Editing a nanobody against a bacterial ferredoxin

The target was a bacterial ferredoxin with this sequence: METELKAAVASLGLEQYRRHIFLCADQTEAKCCAKEAGLAAWEFLKARLKELKLVGPEPLVFRTKANCLRVCVQGPVAVVYPEGVWYHSCHPPVLERIIQEHLIGGRVVTEFAFATNPHFGPA

The starting binder was this nanobody, numbered sequentially rather than by an antibody scheme: EVQLVESGGGLVQTGGSLRLSCTASGSTISDYYMGWYRQVPGTQYELVAGIFSDGSTIYEDSVKGRFTISRDNAKNTLYLQMNSLKPEDTGMYYCAGADYKTGSASWGQGTQVTVSS

Backbone model:
Amino acid sequence: METELKAAVASLGLEQYRRHIFLCADQTEAKCCAKEAGLAAWEFLKARLKELKLVGPEPLVFRTKANCLRVCVQGPVAVVYPEGVWYHSCHPPVLERIIQEHLIGGRVVTEFAFATNPHFGPA
Amino acid sequence: EVQLVESGGGLVQTGGSLRLSCTASGSTISDYYMGWYRQVPGTQYELVAGIFSDGSTIYEDSVKGRFTISRDNAKNTLYLQMNSLKPEDTGMYYCAGADYKTGSASWGQGTQVTVSS
Repeated sequence: METELKAAVASLGLEQYRRHIFLCADQTEAKCCAKEAGLAAWEFLKARLKELKLVGPEPLVFRTKANCLRVCVQGPVAVVYPEGVWYHSCHPPVLERIIQEHLIGGRVVTEFAFATNPHFGPA
Repeated sequence: EVQLVESGGGLVQTGGSLRLSCTASGSTISDYYMGWYRQVPGTQYELVAGIFSDGSTIYEDSVKGRFTISRDNAKNTLYLQMNSLKPEDTGMYYCAGADYKTGSASWGQGTQVTVSS
């Protein structure tokens, strides 16, 4: 494994986090929500996960900005794995609930969940 | 922590108007993202309107042109002016806000809006 890749694995804790949130933001065309709303949600998520110390070399959570998650209504749209829960209307107040209840607490935020498809791959 | 209390809900005829208020205490909301959400019992919550710290706004398509979100920083209060109300607008309306600096977020307890046909 390349030394640069080993450094990235260590610095990001790629083998340690328990949950991964993908957030639809920064779309070339604003199909699920206004681009400004998606970017604001993304900036909140990044800042909040850092403030709560949920990311870094010993992370609980990993986060990814996606240009599109293919669900182009009622955005920003997010999905959280491994539970496979899809959330709509993910502006900052909703993201905070997802952070506290789901990413930290392991409980689905049912008020904003619109689909669930758990992925339980080989250990 | 900020506490949010909604008021101004009630019963109104189709085509009527209501103004919802959300009064904040404990912190100022001038730098918050603030939004109105609604739920019909047995359904998912949906965003109605949002206002960012820079004053820019977003609206769900079903309310554009009929609803106006605004904020009065001097009164620490968020408003939703609802015009041309339809029975489909019936629901419990919640005020919510999040502070970008601290990431703190709060939700109100809701105010009922009922639009009769």

All structures and binding effects described here were inferred by computation, and none was measured.

The first mutant combined G97R and T102R in the binder's CDR3 loop. What the old residues touched was unknown, because the starting design could not be placed reliably on the target. The mutant came out behind in the prediction, so the start remained the incumbent, the best design so far and the basis for the next edits. The long, positively charged arginines brought no dependable pose, leaving no contacts to explain the result.

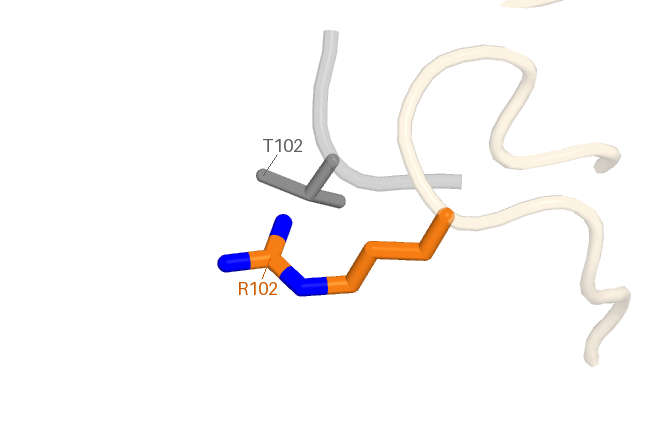
The binder's T102R edit, with the old binder overlaid on the new pose, the old side chain gray and the new one orange; target residues, blue in close-ups, are too distant to appear here. Throughout, dashed lines are the polar contacts of just the one model drawn; a bond that most other predictions lack is treated as absent in the text.

The second mutant carried K101R and A105G, at CDR3 positions with no established partners. It was expected to be a weaker binder than the incumbent, and its placement was also uncertain. Arginine preserved the positive charge, while glycine removed a methyl group and may have loosened the loop.

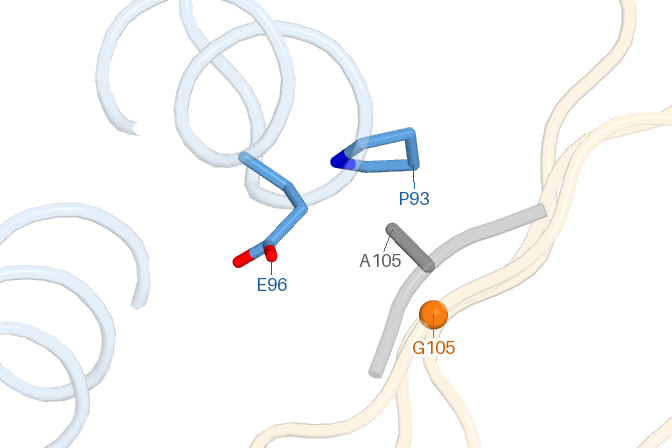
The binder's A105G edit beside target P93 and E96.

Next came A98M and T102A, which lengthened one CDR3 side chain and removed the hydroxyl from another, neither with known contacts. The prediction put this mutant behind the incumbent. It found no settled position on the target, so the loss could not be traced to any interaction.

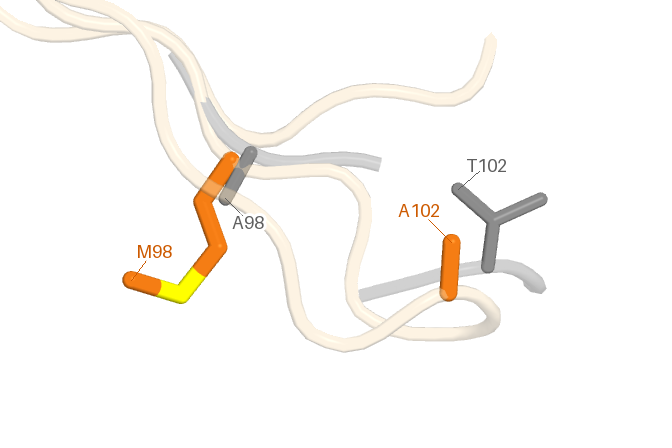
The binder's A98M and T102A edits, with the old binder overlaid on the new pose and no target residue close enough to draw.

Y100Q and S104L exchanged an aromatic ring for a polar amide and a small hydroxyl side chain for a hydrophobic one, again at CDR3 sites of unknown role. A weaker binder than the incumbent was expected. Moving hydrophobic bulk along the loop in this way left the pose unresolved.

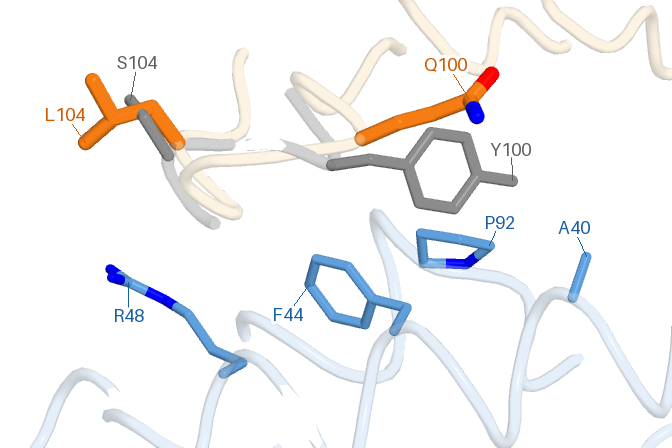
The binder's Y100Q and S104L edits with target A40, F44, R48 and P92.

The fifth mutant paired A96G, at the base of CDR3, with Y100E. Neither old residue had a defined partner. This pair came out behind the incumbent in the prediction. It added backbone freedom and a negative charge, but without a credible complex there was no structural reason to blame either.

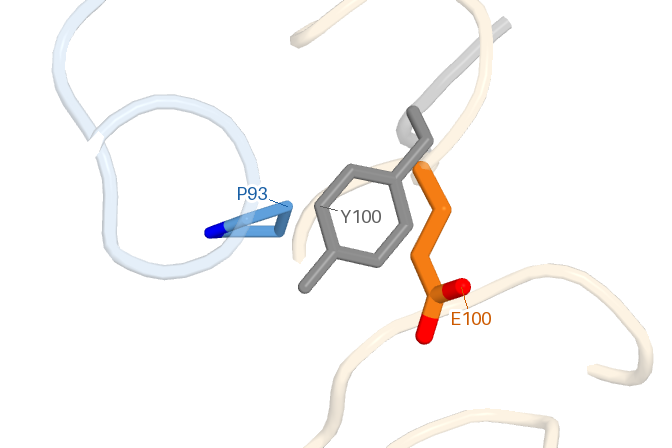
The binder's Y100E edit near target P93, with the old binder overlaid on the new pose.

A96V and G103Q enlarged two small CDR3 residues whose contacts were undetermined. The result was expected to bind more weakly than the incumbent and could not be placed with confidence. Branching at the loop's base or the loss of a flexible glycine might have altered its shape.

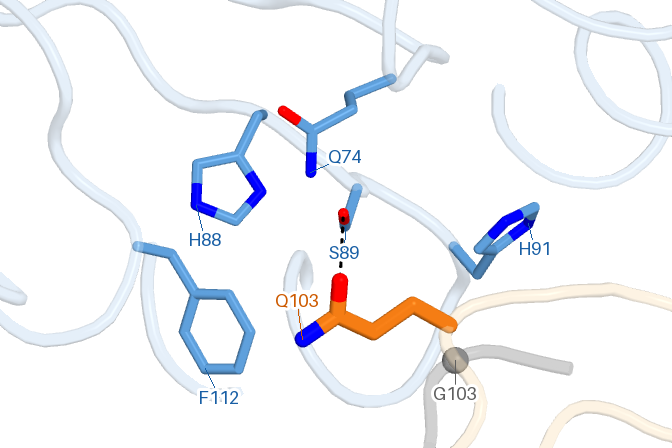
The binder's G103Q edit with target Q74, H88, S89, H91 and F112, the old binder overlaid on the new pose.

In the seventh mutant, A98E and A105Y replaced two CDR3 alanines, also without assigned contacts, with an acid and a large aromatic residue. In the prediction it fell behind the incumbent. Its orientation on the target was too doubtful to show why.

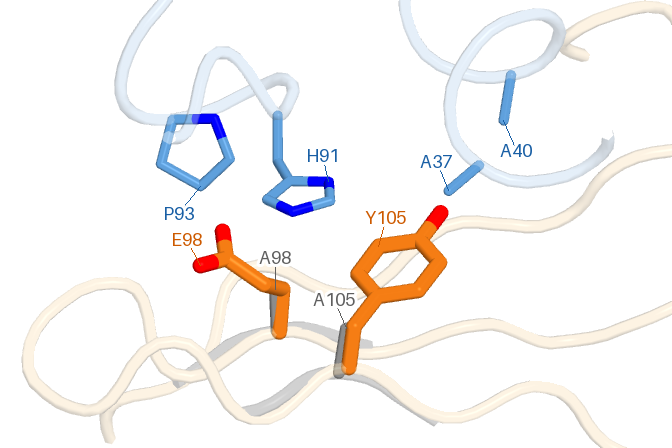
The binder's A98E and A105Y edits with target A37, A40, H91 and P93, the old binder overlaid on the new pose.

A98L and Y100W added hydrophobic bulk to CDR3, where the old side chains had no known partners. This mutant was expected to be a weaker binder than the incumbent. Hydrophobic surface generally helps when a matching surface buries it, and no reliable fit emerged here.

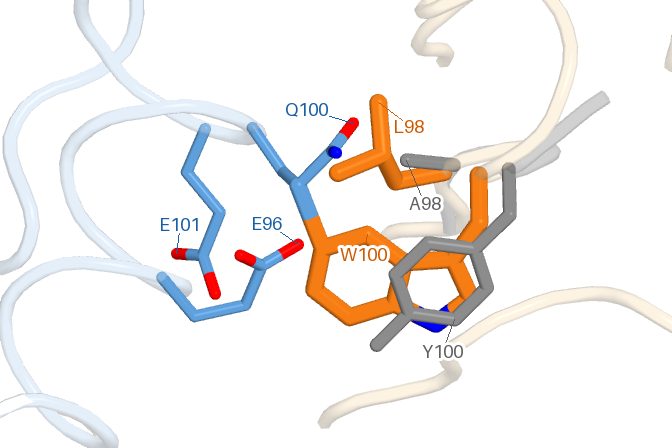
The binder's A98L and Y100W edits with target E96, Q100 and E101, the old binder overlaid on the new pose.

The ninth mutant joined I58Q in CDR2 to K101R in CDR3, with the contacts of both old residues unknown. It came out behind the incumbent in the prediction, and the pose stayed uncertain. Because K101R had also appeared in an earlier losing pair, the result said little about glutamine at binder position 58.

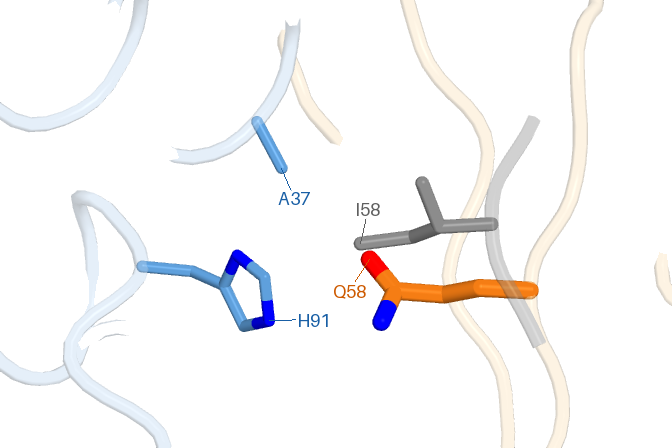
The binder's I58Q edit near target A37 and H91.

The tenth mutant joined T28I in CDR1 to I58D in CDR2, again replacing residues with unknown contacts. It came out ahead in the prediction and became the incumbent, carrying both edits forward.

The binder now had a credible pose. Its I28 made no lasting contact with the target, while its D58 grazed H91 in a target loop. Aspartate can accept a hydrogen bond from histidine, which made I58D a plausible contributor. However, so light a contact hardly explained the gain, and neither edit was tested alone.

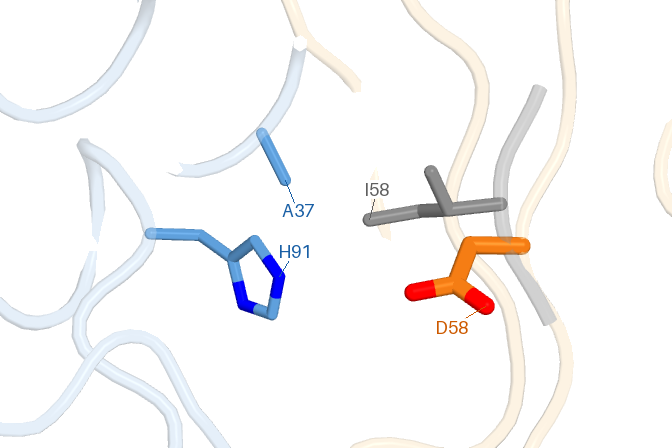
The binder's I58D edit near target A37 and H91.

F52W in CDR2 and Y100L in CDR3 followed. In the incumbent, binder F52 rested against A37 and A40 on a target helix, and binder Y100 lay against target A40, F44 and P92. The mutant was expected to be a much stronger binder, and both edits passed into the new incumbent.

Binder W52 kept the alanine contacts and also reached target P92, while binder L100 packed against P92 alone. Elsewhere, binder L47 lost its packing with target H91, and the backbone of binder G103 lost a hydrogen bond to target R48. Alanine and proline offer a low, nonpolar surface that a broad indole ring can cover well, and the smaller leucine may have made room for that ring. The gain nevertheless belonged to the pair.

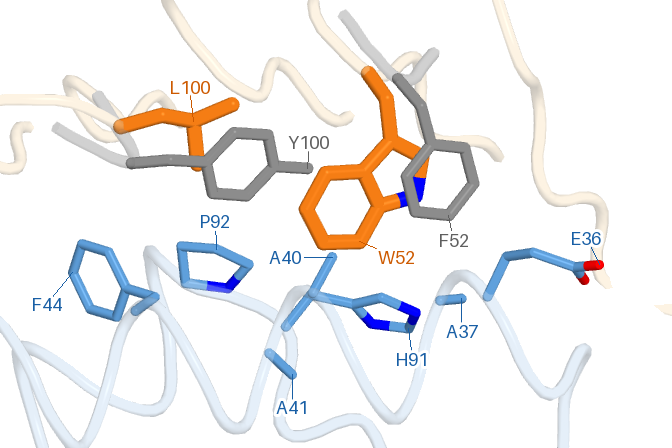
The binder's F52W and Y100L edits among target residues including A37, A40, F44 and P92.

The twelfth mutant carried W52Y and S104W. Binder W52 had spanned target A37, A40 and P92, whereas S104 in CDR3 had only brushed target R48. The prediction placed this mutant far behind the incumbent.

Like the earlier phenylalanine, binder Y52 covered the alanines but missed target P92, and binder W104 merely skimmed target F44. The backbones of binder Y45 and T102 lost hydrogen bonds to target H88 and R48, respectively. The earlier contacts of binder L47 and G103 returned, and binder W107 gained a hydrogen bond to the backbone of target P93, evidently without making up the difference. This fitted a preference for tryptophan's reach at position 52, although the bulk of W104 could also have disturbed the fit.

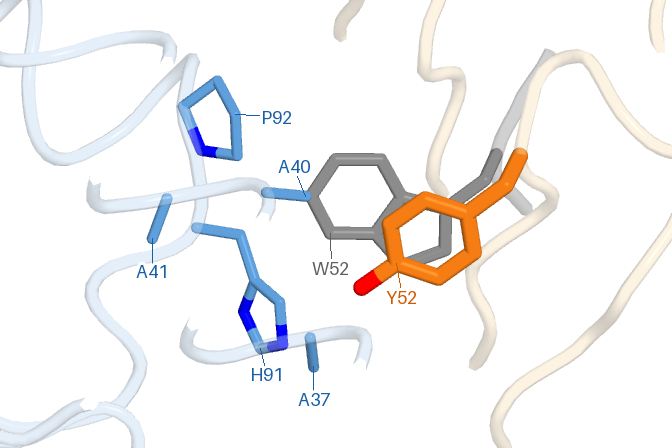
The binder's W52Y edit with target A37, A40, A41, H91 and P92.

D58Y and G103S altered two lightly engaged binder residues. D58 had grazed target A37 and H91, and G103 had lain just within reach of target F44, R48, E51 and E96. The mutant was expected to be a much weaker binder, and the incumbent stayed.

Binder Y58 found no consistent partner, while S103 packed against target R48. Binder W52 gave up target A40 and P92 in exchange for H91, and binder Y45 lost its backbone hydrogen bond to target H88. Binder Q44 gained packing with target E111, and binder W107 a hydrogen bond to the backbone of target P93. Such scattered changes suggested that the binder had shifted, perhaps to accommodate the tyrosine or a loop deprived of its glycine.

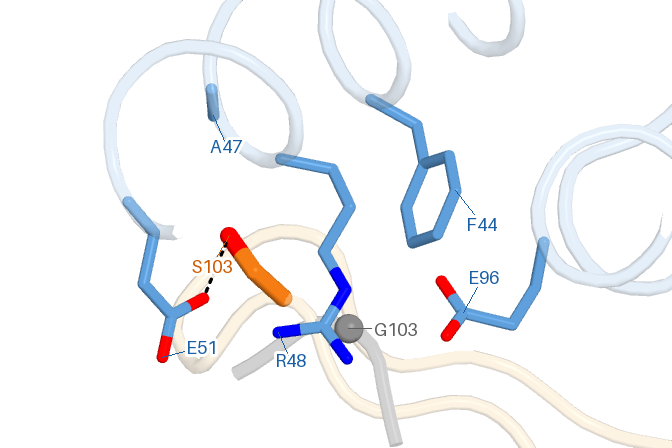
The binder's G103S edit with target F44, A47, R48, E51 and E96.

The fourteenth mutant enlarged neighbouring CDR3 residues through G97I and A98L. Binder G97 had made glancing contact with target P93, and A98 had nestled against target F44, P92 and P93. This mutant came out behind the incumbent in the prediction.

Binder I97 had no stable contact. L98 kept the alanine's partners and added target E96, and binder L100 gained target F44. However, binder W52, A105 and W107 lost their packing with target A37, E96 and V94, respectively. The larger side chains may have acted as a wedge, gaining contact locally while lifting other parts of the binder away.

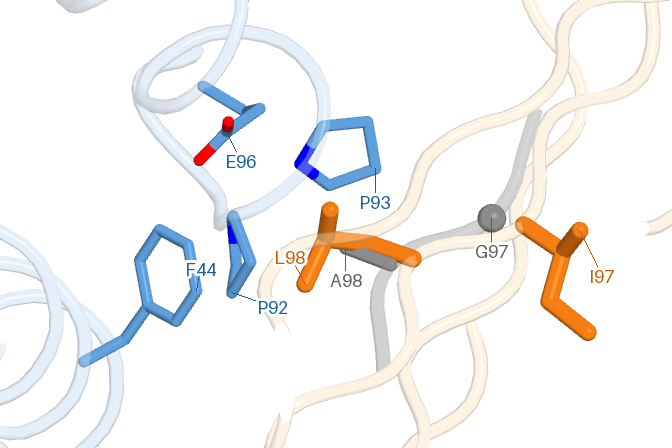
The binder's A98L and G97I edits with target F44, P92, P93 and E96.

A98L was then paired with T102N. Binder A98 had sat against target F44, P92 and P93, and T102 had used its backbone to hydrogen-bond with target R48. A weaker binder was expected, and neither edit was kept.

Binder N102 preserved the backbone bond, L98 again reached target E96, and binder L47 regained target H91. Once more, binder W52 lost target A37 and binder A105 lost target E96, and this time binder A96 also lost target P93. The losses shared by both mutants pointed to crowding by L98, though a cost from asparagine could not be excluded.

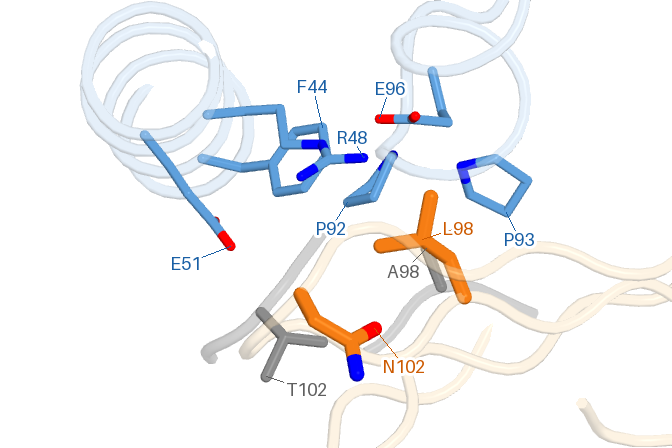
The binder's A98L and T102N edits with target F44, R48, E51, P92, P93 and E96.

The sixteenth mutant combined Y33I in CDR1 with G97H in CDR3. Binder Y33 had lain across target H91, P92 and P93, and G97 had just reached P93. In the prediction the mutant fell far behind the incumbent.

It could no longer be placed reliably on the target. Isoleucine may have been a poor substitute for a flat aromatic face against histidine and proline rings, or the new histidine may have crowded a site suited to glycine. The two explanations could not be separated.

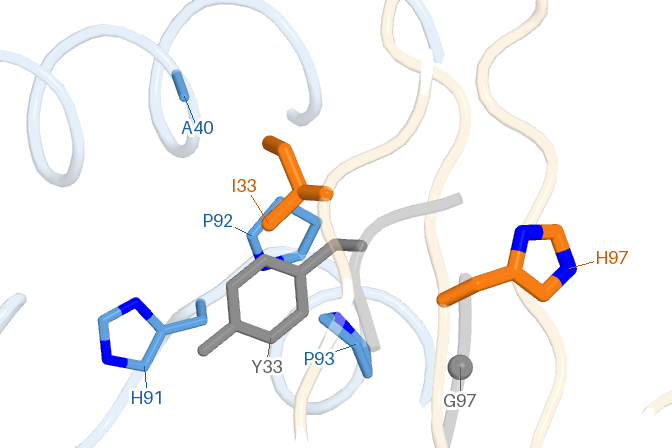
The binder's Y33I and G97H edits with target A40, H91, P92 and P93.

D99Y and L100E removed an acid from one CDR3 position and introduced one at the next. Binder D99 had brushed target F44, and L100 had packed against target P92. This mutant was expected to be a stronger binder and became the incumbent with both edits.

The new residues did little directly, with Y99 grazing target F44 and E100 grazing F44 and P92. The clearer change was at binder T102, which gave up its own backbone bond to target R48, packed against target A47, and formed hydrogen bonds to target E51 and the backbone of R48. The pair may have reshaped the loop so that threonine could use both its methyl and its hydroxyl. Glutamate at position 100 had earlier lost alongside A96G, so its value probably depended on the surrounding sequence.

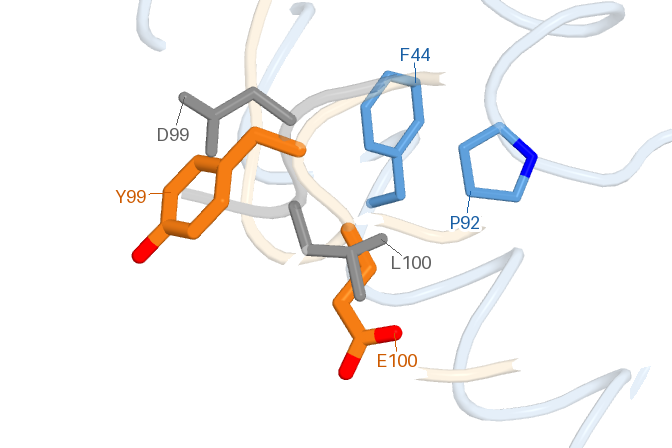
The binder's L100E and D99Y edits with target F44 and P92.

That mutant was the best design overall. It differed from the start by T28I, F52W, I58D, D99Y and Y100E, had a confidently predicted interface, and was expected to be a much stronger binder than the starting design.

Its sequence was: EVQLVESGGGLVQTGGSLRLSCTASGSIISDYYMGWYRQVPGTQYELVAGIWSDGSTDYEDSVKGRFTISRDNAKNTLYLQMNSLKPEDTGMYYCAGAYEKTGSASWGQGTQVTVSS

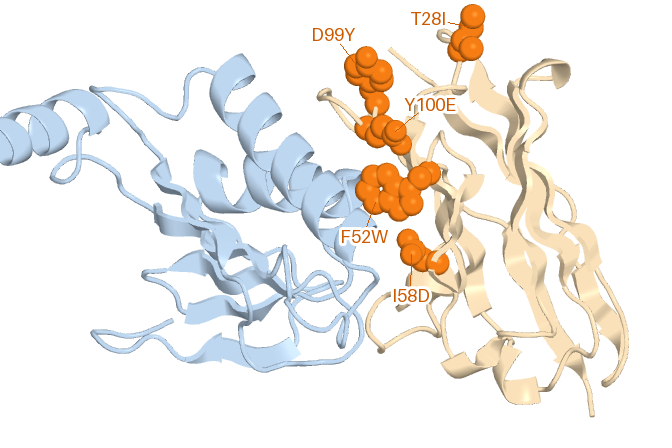
The whole final complex, with the target pale blue, the binder pale orange and the side chains that differ from the start shown as orange spheres.

Taken together, the predictions favored a binder that fitted closely around target P92 and P93, using large aromatic residues beside very small ones. Binder Y33 covered target H91 and both prolines, and W52 bridged from target P92 to A37 and A40. Binder alanines 96, 98 and 105 all lay against target P93. The binder's framework, which was never edited, extended this surface: Y37 met target V94 and F112, Y45 met target E111 and F112, and W107 met target P93, V94, R97 and F112.

Around that patch, the predictions favored polar groups with specific partners. In the final model, binder D58 hydrogen-bonded to target H91, and binder T102 to target E51 and the R48 backbone. Binder Q44 bonded to target H88 and the backbones of T110 and A113, while binder Y45 made a backbone-to-backbone bond with target E111. Binder I28, Y99 and E100 made little or no direct contact.

The changes to avoid, bearing in mind that every edit was tested in a pair, were enlarging binder G97, A98, G103 or S104, replacing Y33 or T102, shrinking the ring at position 52, and putting a bulky aromatic residue at position 58. The predictions favored keeping aromatic faces on the target's prolines and alanines, with the nearby CDR3 side chains small enough to let them stay there.